# Changing a minibinder against a Prevent-host-death protein

The target was a Prevent-host-death protein from Bacteroidota.

Target sequence: MNILEVTSREFRENQKAYFEIVDQGDRVIIKRGKKHSYLLMPIEPKEYKISEGMELKINDAIKEAAEGKTINVKTKERLDELLKSL

Starting binder: SEEEIKKELEEAGEILDSLAKEFENKEGSKKYIDLLRYAKELLKAVMSESSDGEKFSESNLKKIKIIRAIMSILINKLIRLKKQ

The two are predicted to dock like this:
Amino acid sequence: MNILEVTSREFRENQKAYFEIVDQGDRVIIKRGKKHSYLLMPIEPKEYKISEGMELKINDAIKEAAEGKTINVKTKERLDELLKSL
Amino acid sequence: SEEEIKKELEEAGEILDSLAKEFENKEGSKKYIDLLRYAKELLKAVMSESSDGEKFSESNLKKIKIIRAIMSILINKLIRLKKQ
């Protein structure tokens, strides 16, 4: 495991490379002036945990929304009204 | 407008919670509960990255489209189930 210290300017100018470095398990410390140091580290994104089949359904629904074929429910009140009417 | 979308997103959390209750005791509902969970995680991400008065990033606009799509899928399924 390597530890790399870079200035804020160096990080800004080479962001992709430093992100790739931390993704590989090395550490990047970003120095801002003489008094501030920040550790760059990856965290797992929590927003994507669905199957391939469900991704296809989502893409189809996005297409249907663009075509105006979807039910427009934007409030809790409107949802409650819809469900009562069924 | 960004203000209208922000209001919509605040309501979306309540809508997703209501939909979760509707699917909680249904046969074969696991994939819809997984969709609900996914949509709620996307909503958390958009709301945590949003600041008052700022435009939504391109990444967050994509998440918003996905949240809307998931709600549409779930509402349509629920309508079909109640019409049986």

All structures and binding outcomes here came from computational prediction, and none was measured.

## Step 1: K31E and K82L

K31E with K82L appeared highly beneficial to predicted binding compared with the starting design. On binder helix 2, K31 had rested against target M54, close to the like charge of target K57. E31 kept the M54 contact and added a hydrogen bond to target S51. On helix 3, binder K82 had touched target L83 and L86, while L82 kept only L86.

Relieving charge repulsion and matching leucine with leucine could both have helped, but their effects were not separated. The variant became the reference, the best design so far and the base for further changes.

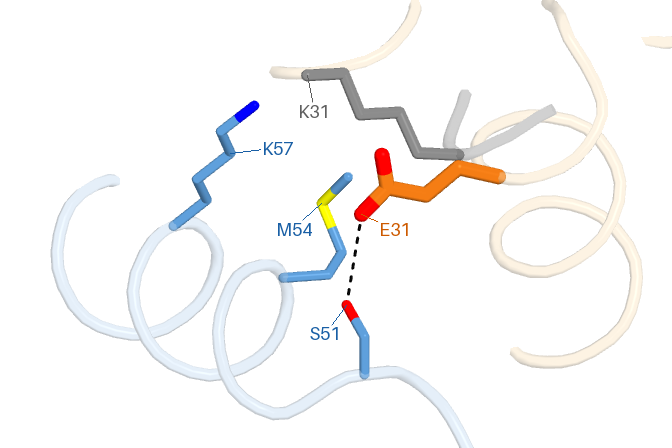
K31E with target S51, M54 and K57, showing the old side chain in gray, the new one in orange and target residues in blue. Dashes in these pictures mark polar contacts in a single prediction; the discussion ignores those that don't recur across predictions.

## Step 2: E11A, E31G, L35V and I70M

The predicted consequence of E11A, E31G, L35V and I70M was greatly weakened binding. On binder helix 1, E11 had packed against target T75 and hydrogen-bonded to the backbone of target K76, whereas alanine only grazed that stretch. Binder G31 lost target S51 and M54, and V35 no longer reached target I58. Binder M70 still met I58, as isoleucine had. Shortening the side chains at 11, 31 and 35 probably removed too much contact, and the reference stood.

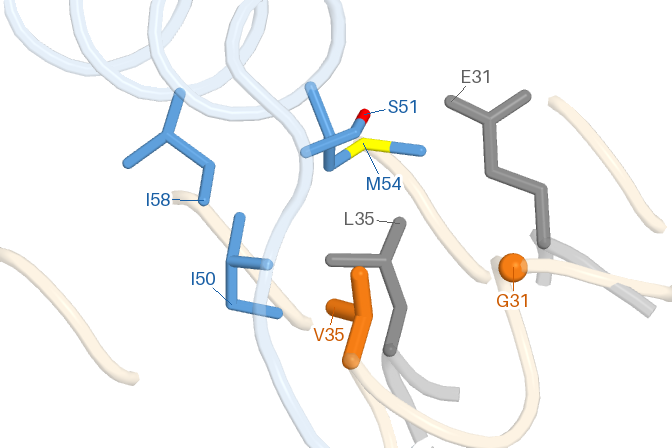
L35V and E31G with target I50, S51, M54 and I58.

## Step 3: E14Q, S57L, S72L and I79F

With E14Q, S57L, S72L and I79F, affinity was predicted to fall sharply. No reliable bound arrangement emerged, leaving only the old contacts as evidence. Binder E14 and S72 had been marginal to the interface, and loop residue S57 had made no lasting contact. Binder I79, on helix 3, had sat against target L82 and L86, where a rigid ring may have fitted poorly. None of the changes was kept.

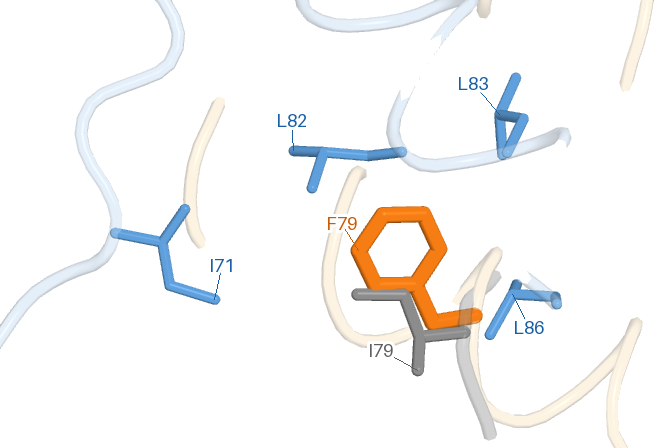
I79F with target I71, L82, L83 and L86.

## Step 4: I15A and S18N

Compared with the reference, the binder carrying I15A and S18N showed a large loss of predicted affinity and was dropped. Its placement on the target was uncertain. On binder helix 1, I15 had covered target V73, K74 and T75, and S18 had touched target K76. Alanine would remove much of the nonpolar surface lying on that loop, although the larger asparagine could also have interfered.

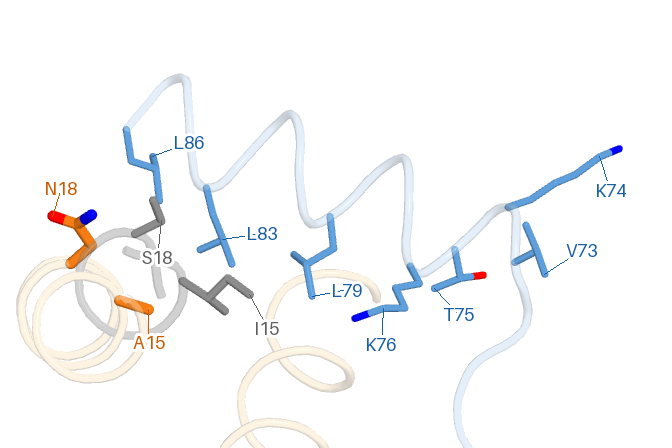
I15A and S18N with target V73, K74, T75, K76 and L79.

## Step 5: E11D and A69R

The variant with E11D and A69R behaved in the prediction as a severely compromised binder. It had no dependable pose and was set aside. Binder A69, on helix 3, had nestled against target A61 and I62, a nonpolar patch that probably offered little room for a long, charged arginine. Aspartate kept the charge at binder position 11 but may have been poorly placed to bond with the target backbone.

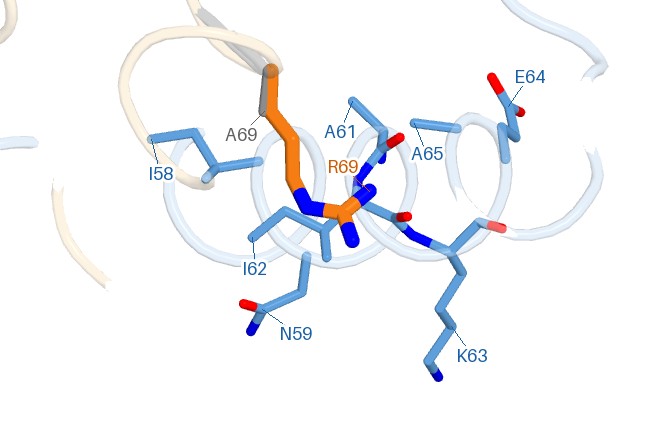
A69R laid onto the reference pose, with target I58, A61, I62 and A65.

## Step 6: E14Q, E31R, R37L and I75V

Together, E14Q, E31R, R37L and I75V appeared highly detrimental to predicted binding, so the reference stayed. The complex could not be modelled with confidence. Arginine at binder position 31 would restore a positive charge near target K57, and valine would shorten binder I75, which had packed against target V73 and L79. Those seemed the likelier causes, since binder E14 had only brushed target K76 and binder R37 had made no consistent contact.

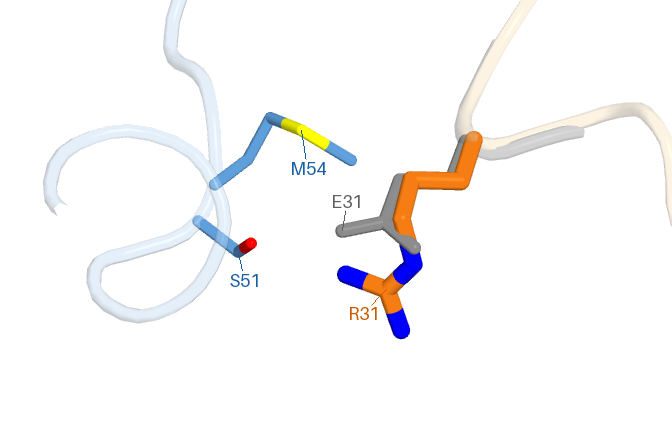
E31R laid onto the reference pose, with target S51 and M54.

## Step 7: E11Q and E41S

The computed consequence of E11Q and E41S was strengthened binding. Binder Q11 kept both the packing on target T75 and the hydrogen bond to the K76 backbone, so those contacts did not need a negative charge. On helix 2, binder E41 had leaned on target Y48, which serine hardly reached. Elsewhere, binder I73 gained contact with target M54.

These contacts did not clearly explain the improvement. Both changes went into the new reference.

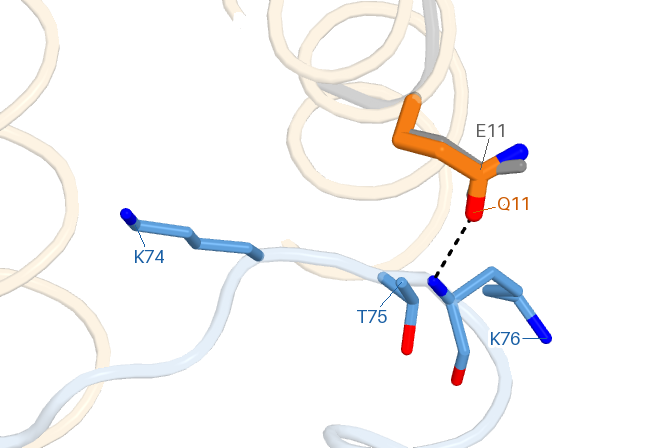
E11Q with target K74, T75 and K76.

## Step 8: Q11S and Y38F

With Q11S and Y38F, affinity was expected to decrease. Binder S11 lost the bond to the target K76 backbone and only skimmed K74 and T75. On helix 2, binder F38 met target Y48 and I50 just as tyrosine had, though binder Y32 lost target M54. The short reach of serine was the more visible problem, but the missing tyrosine hydroxyl may also have mattered. Neither change was carried forward.

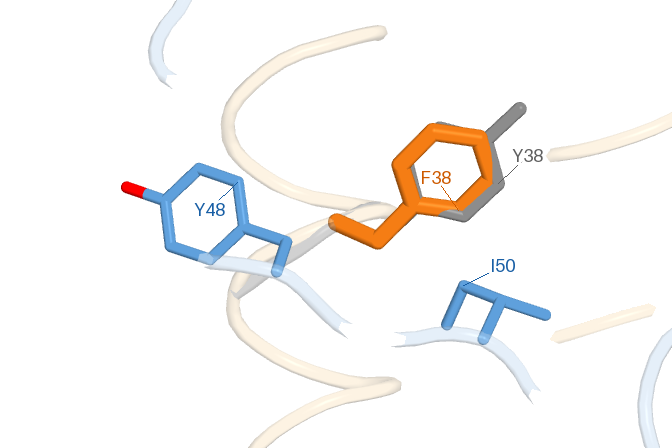
Y38F with target Y48 and I50, the old binder laid onto the new pose.

## Step 9: Q11M and E14Y

Against the reference, the binder carrying Q11M and E14Y showed a steep loss of computed affinity and was discarded. Methionine has the length of glutamine without its amide, and binder M11 lost the backbone hydrogen bond, barely reaching target K74. Binder Y14 found no steady partner. Binder S18, Y38 and I75 also lost target K76, Y48 and L79, respectively, suggesting a disturbance that spread beyond helix 1.

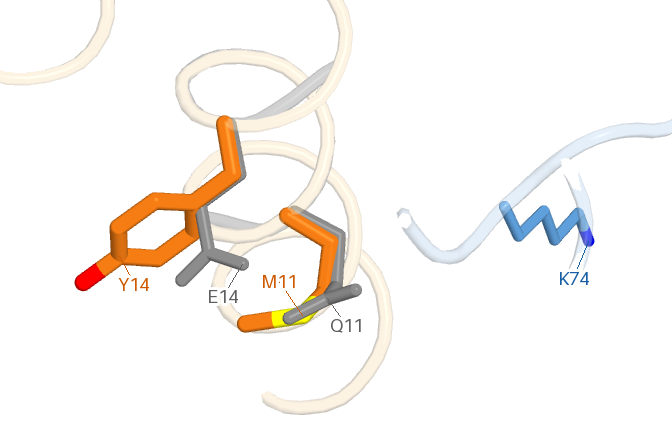
Q11M and E14Y with target K74.

## Step 10: E8M, L19Q, E22D and L35Y

The variant with E8M, L19Q, E22D and L35Y was modelled as a much poorer binder, with no trustworthy pose. Binder L19 had packed against target L79, and binder L35 against target M54 and I58. Making the former polar and the latter bulkier could have spoiled both hydrophobic contacts. Binder E8 had lain on target K74, while E22 had only grazed target L83. The cause could not be isolated, and the reference held.

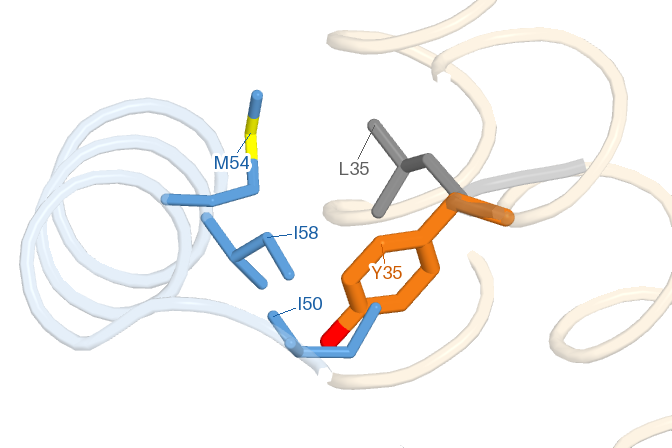
L35Y laid onto the reference pose, with target I50, M54 and I58.

## Step 11: Q11N and A69E

Q11N with A69E appeared very damaging to predicted binding and was not kept. The new contacts were too uncertain to read. Asparagine shortened the binder side chain that had bonded to the target K76 backbone, while glutamate put bulk and charge against target A61 and I62. Variants with either charge at binder position 69 had now fared badly, consistent with a small nonpolar site, although each also altered position 11.

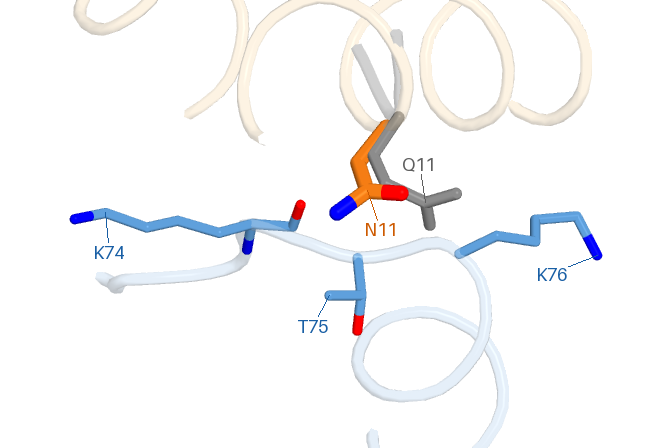
Q11N laid onto the reference pose, with target K74, T75 and K76.

## Step 12: E8R and L19M

The predicted result of E8R and L19M was much weaker binding, without a convincing complex. Binder E8 had rested on target K74, so arginine may have introduced repulsion. Methionine kept binder position 19 hydrophobic but may have matched target L79 less well than branched leucine. The reference was unchanged.

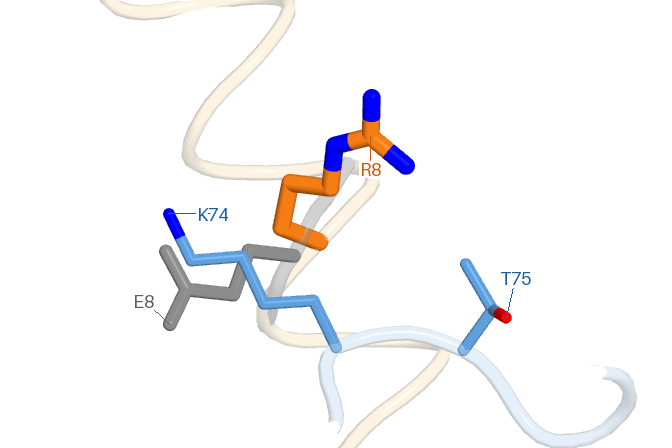
E8R laid onto the reference pose, with target K74 and T75.

## Step 13: I15E, D34K, S72H and L78Y

With I15E, D34K, S72H and L78Y, affinity was predicted to drop a long way. The binder had no well-defined placement, and the changes were abandoned. Glutamate put a charge where binder I15 had covered target V73 to T75, and tyrosine added bulk where binder L78 had met target L83. Binder D34 had lightly touched target K49 and I50, so lysine there might have been repelled. Any effect of histidine, near target T70 and I71, could not be separated out.

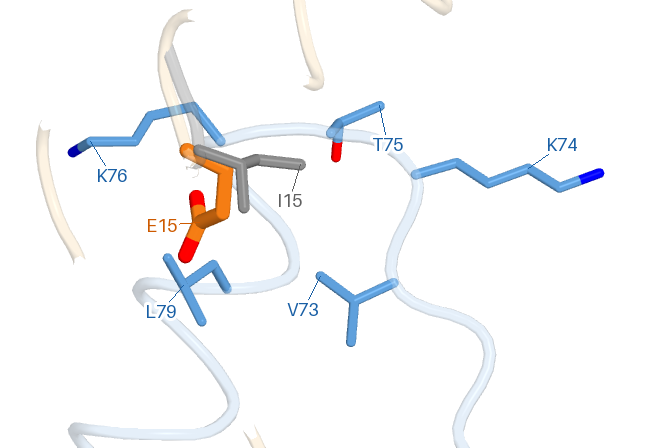
I15E laid onto the reference pose, with target V73, K74, T75, K76 and L79.

## Step 14: R37K, A39G, S48K and S72Q

Relative to the reference, the binder carrying R37K, A39G, S48K and S72Q showed a gain in predicted affinity. On helix 2, binder R37 had lacked a stable contact, but K37 packed against target E47 and Y48 and hydrogen-bonded to the E47 backbone. On helix 3, binder S72 had scarcely reached target T70 and I71, whereas Q72 packed on both and bonded to the I71 backbone. Binder positions 39 and 48 stayed out of contact.

Elsewhere, binder E14 and E22 picked up target K76 and L83. Binder E8 and S18 lost their packing, and E31 lost its bond to target S51. Loops often leave backbone groups free for hydrogen bonding, so the new bonds plausibly outweighed these losses. All four changes entered the new reference.

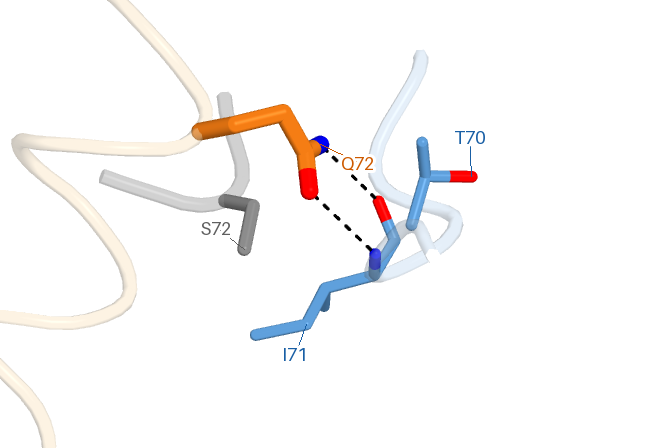
S72Q with target T70 and I71.

## Step 15: L35Y and Y38F

The variant with L35Y and Y38F behaved as a heavily compromised binder in the prediction. Binder Y35 kept target M54 and I58 and added K57, while binder F38 retained target Y48, I50 and I58. However, binder E31 and I73 both lost target M54. The ring at 35 may have disrupted neighbouring packing, though the contacts only partly explained so large a loss. Neither change was adopted.

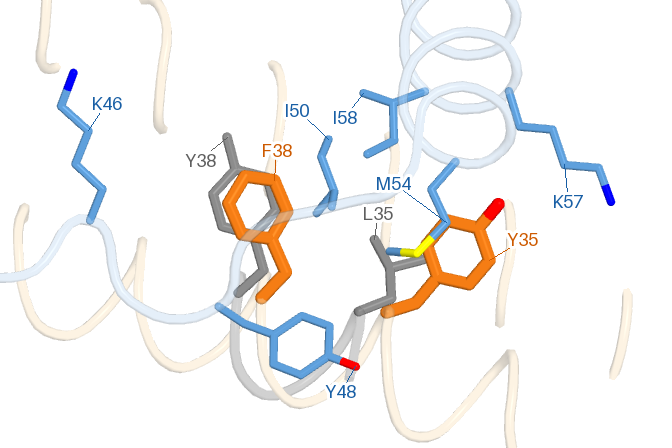
Y38F and L35Y with target Y48, I50, M54, K57 and I58.

## Step 16: Q11N and E14Q

Q11N with E14Q appeared largely inconsequential for predicted binding, and the reference was retained. Binder N11 still packed against target T75, with its hydrogen bond moving from the backbone of K76 to that of K74. Binder Q14 only brushed target K76, on which E14 had packed. This tolerance pointed toward A69E as the trouble in step 11, and away from E14Q in steps 3 and 6, although the surrounding sequences differed.

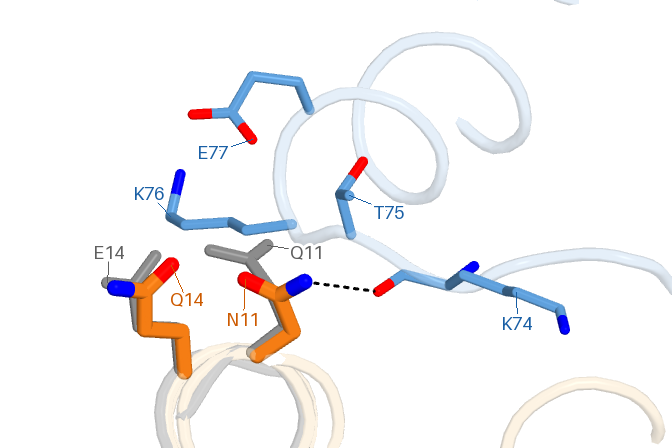
Q11N and E14Q with target K74, T75, K76 and E77.

## The resulting design

The best design came from step 14 and carried E11Q, K31E, R37K, A39G, E41S, S48K, S72Q and K82L. It was predicted to bind far better than the start, with a confidently modelled interface.

Final binder: SEEEIKKELEQAGEILDSLAKEFENKEGSKEYIDLLKYGKSLLKAVMKESSDGEKFSESNLKKIKIIRAIMQILINKLIRLLKQ

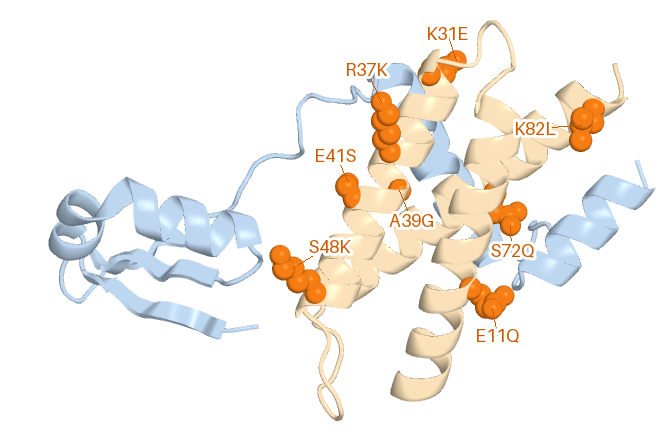
The whole final complex, with the target in pale blue, the binder in pale orange and side chains that differ from the start as orange spheres.

## What this target wants from a binder

The predictions favored a hydrophobic core. Binder L35, Y38, I70 and I73 together covered target I50, M54 and I58, with small A69 against target A61. Binder L19, I75, L78, I79 and L82 covered target L79, L83 and L86, and binder I15 lay along target K74 and T75.

Around that core, they favored polar side chains able to reach the backbone of target loops: glutamine or asparagine at binder position 11, lysine at 37 and glutamine at 72. Glutamate at 31 appeared to suit the neighbourhood of target K57.

They disfavored variants with bulk or charge at binder position 69, positive charge at 8 or 31, alanine or glutamate at 15, valine or tyrosine at 35, or a residue at 11 that lost the backbone bond. Every step combined changes, so each of these preferences remains an inference.